# Stepwise mutation of a nanobody against S100 calcium binding protein P

The target was S100 calcium binding protein P from Cynoglossus semilaevis.

Target sequence: MSLSTAMASLMATFDRYAAVEGKKDTLTKLELKNLVENEMPCLIQKAKNSDGLEKLMKDLDRNKDSEVTIEEFLTFVCSLTCVCYKYK

Starting nanobody, numbered sequentially along the chain: QVQLQESGGGLVQPGGSLRLSCAASGSSISLSNIGWYRQAPGKQREPVAISESSGSLWYAEPVKGRFTISRDNAQNKVYLQMNSLKPEDTAVYYCWLRDYETGERSWGQGTQVTVSS

Co-folded model of the target and the binder:
């Protein structure tokens, strides 16, 4: 699996969850929460004792209608990956 | 500016098959995630099957095992083979493309698939 392959898959995943007639280039925070729960359940299980990630997940519940750009989505995924790579 | 043209929709009985085709012009699909969305009456448009530029395939749960997506990069086309069709598959099917290097997104005009006795 190449890095280009991984990046294409991240974009495809973002696009599948960006609802509203498929014309939107953002996710709501509710859509992002659904994406994380469906696509990254093992990482969330491992990271649930992390104060930083617990706070991020709670924010998604509080701000469900807020929009998330592709850049913000990638930053969020990077944060999850870093927590799991380090595994506190 | 990528343009997408669907074909192959129609009326079919439950249990039947259809093959949808989408021709892309204006850009090569080899650098694109390309696939199919559908919109049933009164529902939001939803993804059905996606062929990633990586070669990975994704299918929505209701269509797994019944639908097969394939692409032909040389002819710049993507196909959706739909088998064991059910009335619940009735929808307008849209070809969709995202170029992962430019970020550009394109939709086709849609083709109607109707599954009824």

All structures and binding effects were computed rather than measured, and may be mistaken.

## Step 1: S53->I + W96->H

The binder's S53, in CDR2, grazed target A8, and W96, in CDR3, packed against target D15. The variant was predicted to bind far more loosely than the baseline, the starting design. No reliable pose emerged. Isoleucine may have crowded the target helix, or histidine may have covered D15 too little.

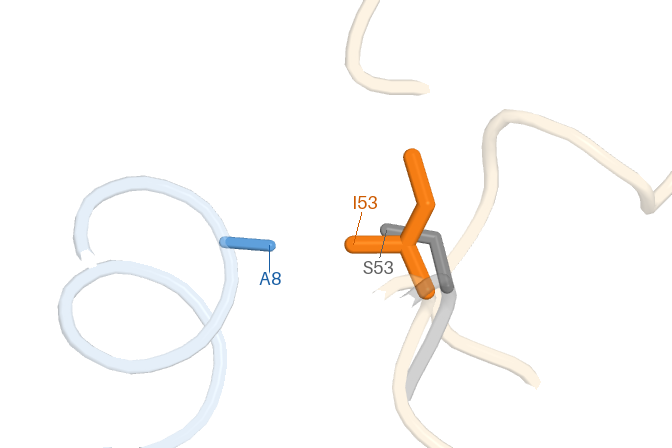
S53->I overlaid on the baseline pose near target A8, with the old side chain gray, the new one orange and target residues blue. Only one of the repeated predictions is pictured each time, with dashes for its possible hydrogen bonds; some don't hold up in repeat predictions, and the text doesn't count them.

## Step 2: D99->Q

D99, in CDR3, made only marginal contact with target M11. Predicted binding improved, and the variant became the baseline. Q99 held no steady contact, but the binder's R105 gained packing against target D25. Removing a negative charge near the acidic D15 and D25 may have helped indirectly.

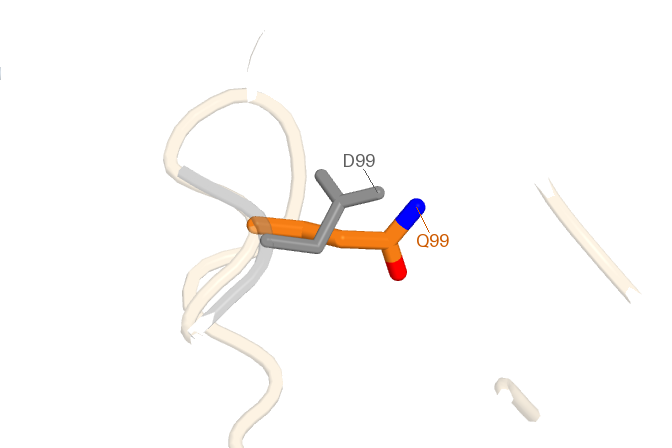
D99->Q, with no target residue close enough to be drawn.

## Step 3: N33->V + Y100->L

N33, in CDR1, hydrogen-bonded to the backbone of target A8, while Y100, in CDR3, packed against target S4 and A8. If tested, this pair would be expected to fall far behind the baseline. Its placement was uncertain. Valine cannot make that side-chain hydrogen bond and leucine lacks a flat ring, so either loss could have mattered.

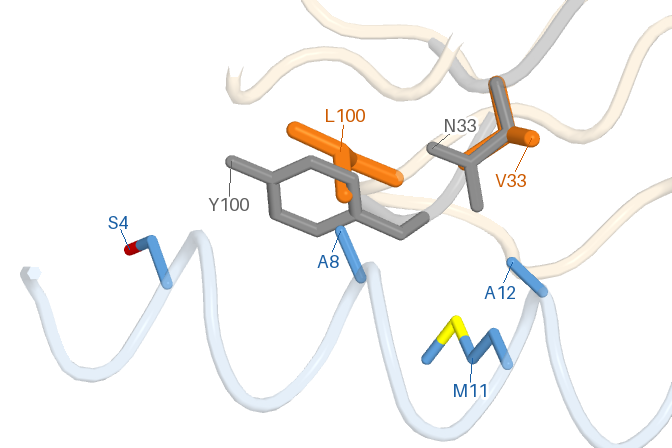
N33->V + Y100->L overlaid on the baseline pose, with target S4, A8, M11 and A12.

## Step 4: E52->H

E52, in CDR2, lay against target S9 and A12. The computed verdict on histidine was strongly unfavorable. The variant did not dock convincingly, perhaps because a rigid ring could not match glutamate's fit beside these small helix residues.

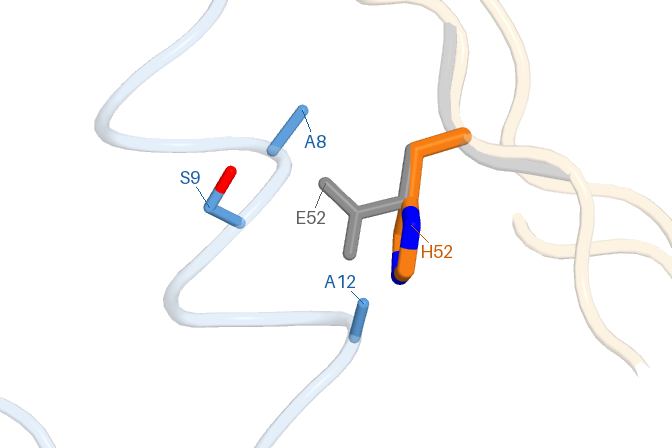
E52->H overlaid on the baseline pose, with target A8, S9 and A12.

## Step 5: S54->V

S54, in CDR2, packed against target T5. Versus the baseline, the valine variant was predicted to bind much worse. No dependable complex was obtained. A branched, nonpolar side chain may have suited this turn or its polar neighbor less well than serine.

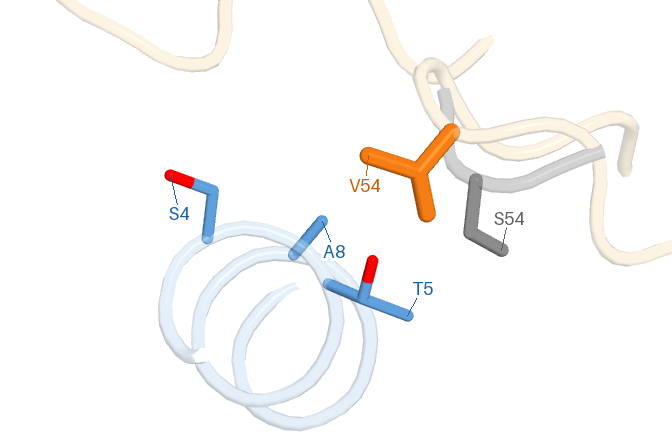
S54->V, with target S4, T5 and A8.

## Step 6: Y100->K

The binder's Y100 ring rested on target S4 and A8. In the model, lysine appeared to hurt binding severely. It gave no trustworthy pose, probably because a flexible, charged chain was a poor cover for this uncharged stretch of helix.

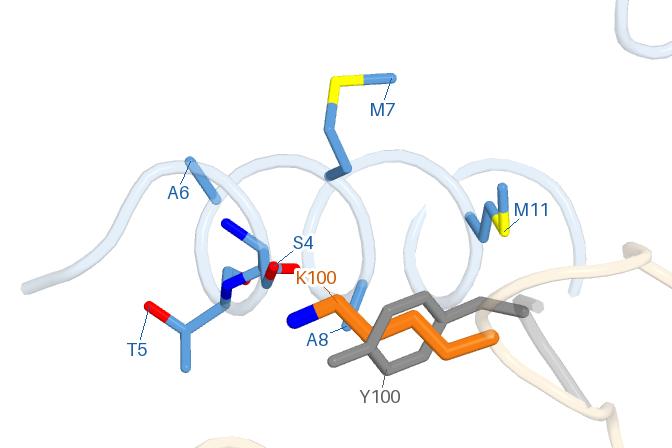
Y100->K overlaid on the baseline pose, with target S4, M7, A8 and M11.

## Step 7: L57->I + Y100->R

L57, in CDR2, had no lasting target contact, whereas Y100 packed against target S4 and A8. Modelled binding was far looser than the baseline's. The binder's position was unresolved. Loss of the tyrosine seemed the likelier cause, although the pair did not isolate it.

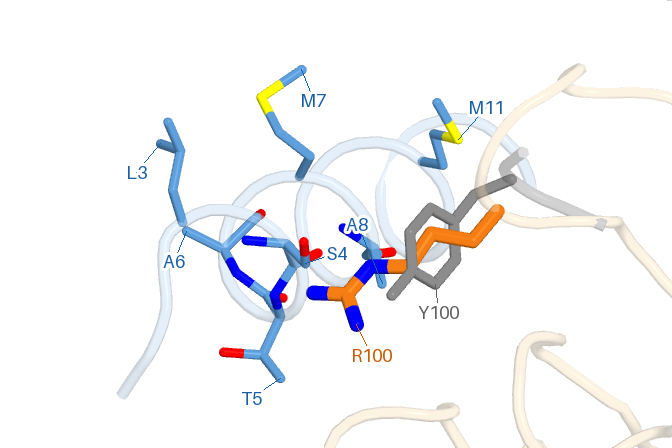
Y100->R overlaid on the baseline pose, with target residues L3 to A8 and M11.

## Step 8: I50->A + W58->R

I50 and W58, both in CDR2, packed against target R16. Predicted binding was badly impaired. No credible pose remained. The pair removed nonpolar surface suited to the long R16 side chain and put a like charge nearby, and either change could have been responsible.

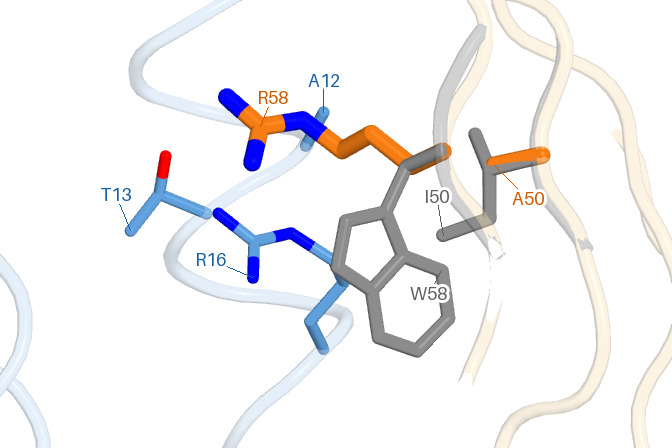
I50->A + W58->R overlaid on the baseline pose, with target A12, T13 and R16.

## Step 9: S54->N + R105->H

S54 touched target T5. R105, in CDR3, hydrogen-bonded to the backbone of target K23 and K24, and both packed and formed a salt bridge with D25. The variant would be expected to trail the baseline by a wide margin. It found no reliable placement. Histidine, shorter and mostly neutral, probably could not hold that loop, though N54 may also have contributed.

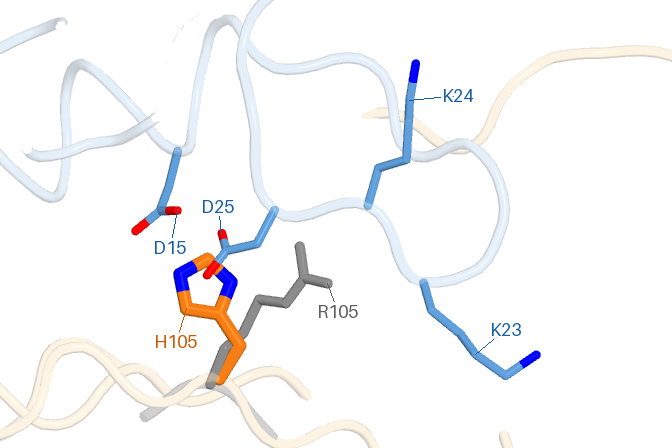
R105->H overlaid on the baseline pose, with target D15, K23, K24 and D25.

## Step 10: Y100->T

This mutation again replaced the ring that lay on target S4 and A8. The predicted effect on binding was highly unfavorable. Docking was inconclusive. Threonine kept a hydroxyl and added no charge, which suggested that tyrosine's size and shape mattered.

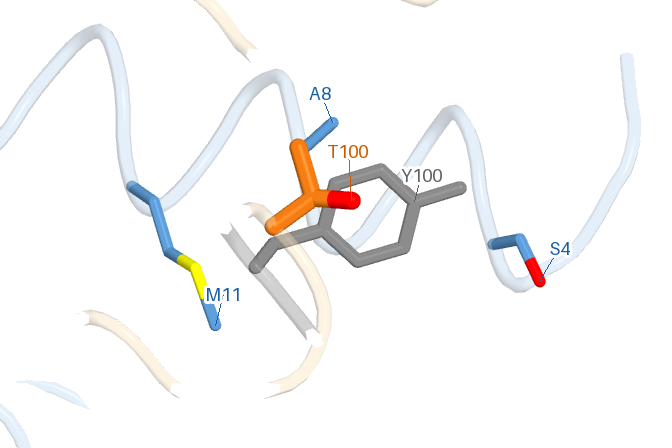
Y100->T overlaid on the baseline pose, with target S4, A8 and M11.

## Step 11: L31->Q + S53->G

L31, in CDR1, had no steady target contact, and S53 only brushed target A8. The pair was predicted to bind far better than the baseline and replaced it. Q31 lightly touched target S4, G53 lightly touched T5 and A8, and the binder's Y100 gained packing against M7. These modest contacts did not fully explain the gain. Glycine may have let the helix sit closer, and glutamine may have suited the polar edge, but neither was tried alone.

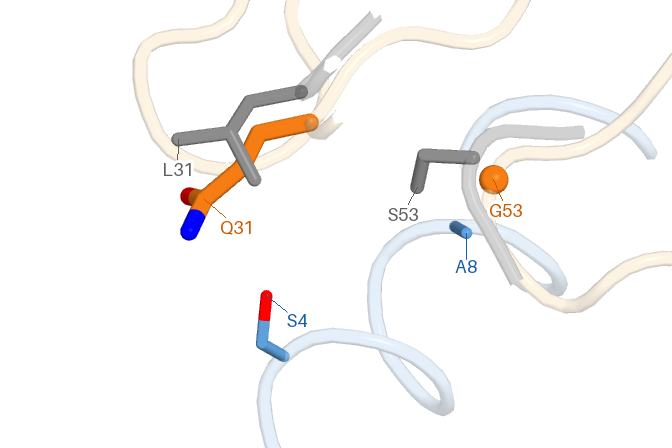
L31->Q + S53->G, with target S4 and A8.

## Step 12: E52->R

In the new baseline, E52 hydrogen-bonded to target S9 and packed against A12. Arginine appeared very damaging to computed binding. The complex was poorly defined. Like histidine, arginine was probably too bulky to reproduce glutamate's fit, and it also brought positive charge near target R16.

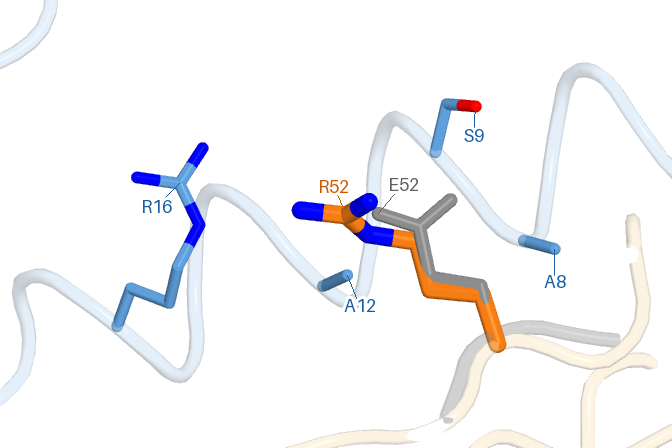
E52->R overlaid on the baseline pose, with target A8, S9, A12 and R16.

## Step 13: Y100->M + R105->N

Y100 now covered target S4, M7, A8 and M11, while R105 still held the K23 to D25 loop. The prediction was for much looser binding than the baseline's. No convincing pose formed. Methionine lacked the ring and asparagine lacked arginine's reach and charge, so two anchors may have weakened together.

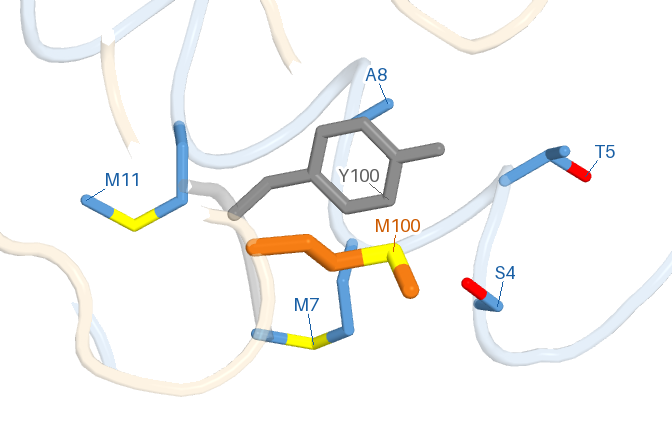
Y100->M overlaid on the baseline pose, with target S4, T5, M7, A8 and M11.

## Step 14: R98->M + R105->E

R98, in CDR3, packed against target M11 and formed salt bridges with D15 and D25. R105 also paired with D25 and bonded to the neighboring backbone. Modelled binding was severely impaired. The variant could not be placed reliably. Both positive charges facing the acidic patch were gone, and E105 probably repelled D25.

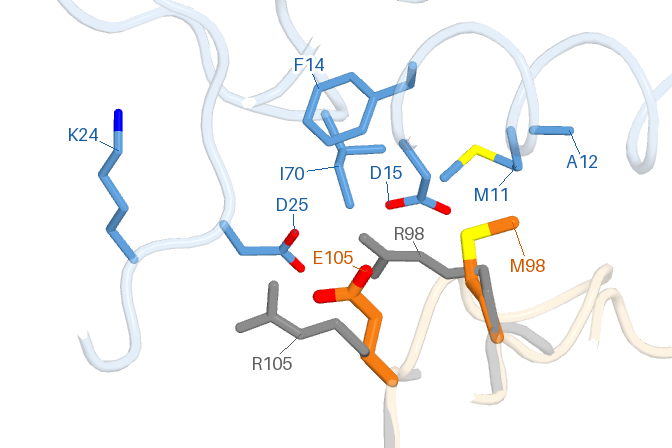
R98->M + R105->E overlaid on the baseline pose, with target M11, D15, K24 and D25.

## Step 15: Y100->R

Arginine, this time alone, replaced the tyrosine spanning target S4, M7, A8 and M11. It would be expected to finish well behind the baseline. Its pose was again uncertain. A long side chain with a flat but charged tip apparently could not substitute for an aromatic ring.

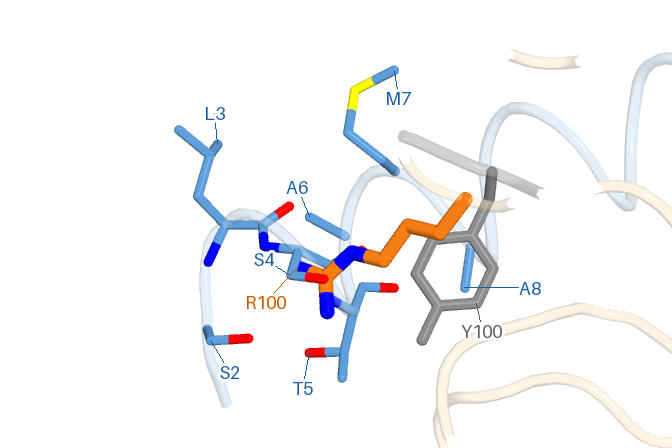
Y100->R overlaid on the baseline pose, with target residues S2 to A8.

## Step 16: W96->Y + Y100->I

W96 packed against target D15, and Y100 against S4, M7, A8 and M11. The computed verdict was sharply unfavorable. No dependable binding mode appeared. The result fitted a need for the ring at position 100, although the smaller aromatic at 96 could have shared the blame.

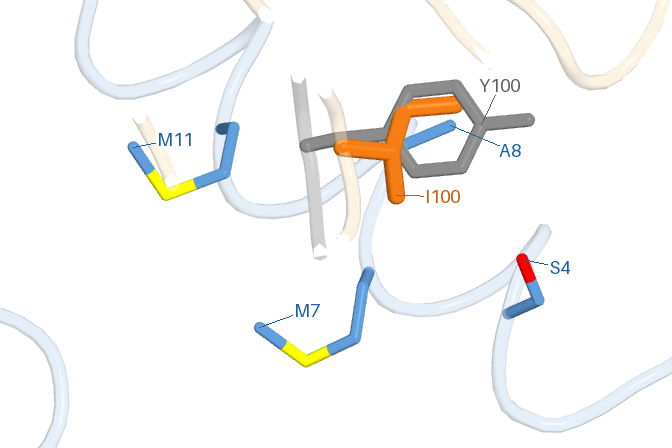
Y100->I overlaid on the baseline pose, with target S4, M7, A8 and M11.

## Final design

The best design came from step 11 and carried L31->Q + S53->G + D99->Q. It was predicted to bind far better than the starting nanobody, with moderate confidence in the modelled interface.

Final sequence: QVQLQESGGGLVQPGGSLRLSCAASGSSISQSNIGWYRQAPGKQREPVAISEGSGSLWYAEPVKGRFTISRDNAQNKVYLQMNSLKPEDTAVYYCWLRQYETGERSWGQGTQVTVSS

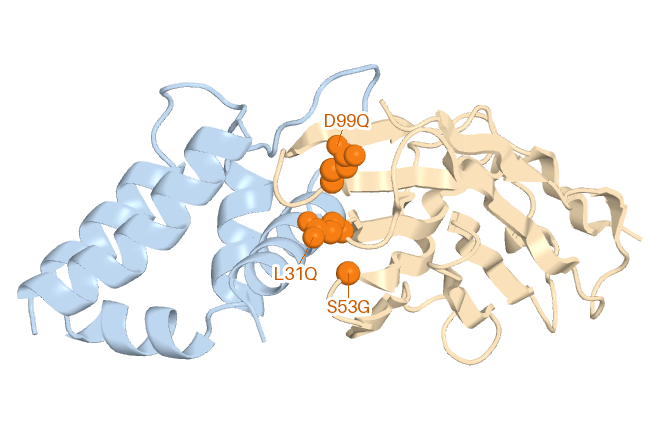
The final complex, with the target pale blue, the binder pale orange and side chains that differ from the start as orange spheres.

## What the predictions favored

Along the target helix, the predictions favored tyrosine at binder position 100, covering S4, M7, A8 and M11. Lysine, arginine and threonine each fared poorly there alone, and other aromatics were not tried. They also favored E52 at target S9 and A12, and the small S54 at T5. Nearby, the binder's N33 and E101 hydrogen-bonded to the target's A8 backbone and S4, respectively.

The target's acidic D15 and D25 were met by the long, positive R98 and R105, while the binder's W96 packed against D15, and its nonpolar I50 and W58 against R16. These five were changed only in paired mutations, so their individual importance remained an inference. Framework residues Y37, Q44, R45 and W107 completed the interface at target D15, V20 and E21.

Predicted gains came from positions with little direct contact: a neutral glutamine at 99, and glutamine at 31 together with glycine at 53. The predictions argued against adding bulk at 52 and 54, losing the ring at 100, stripping the packing around R16, and removing positive charge opposite D15 and D25.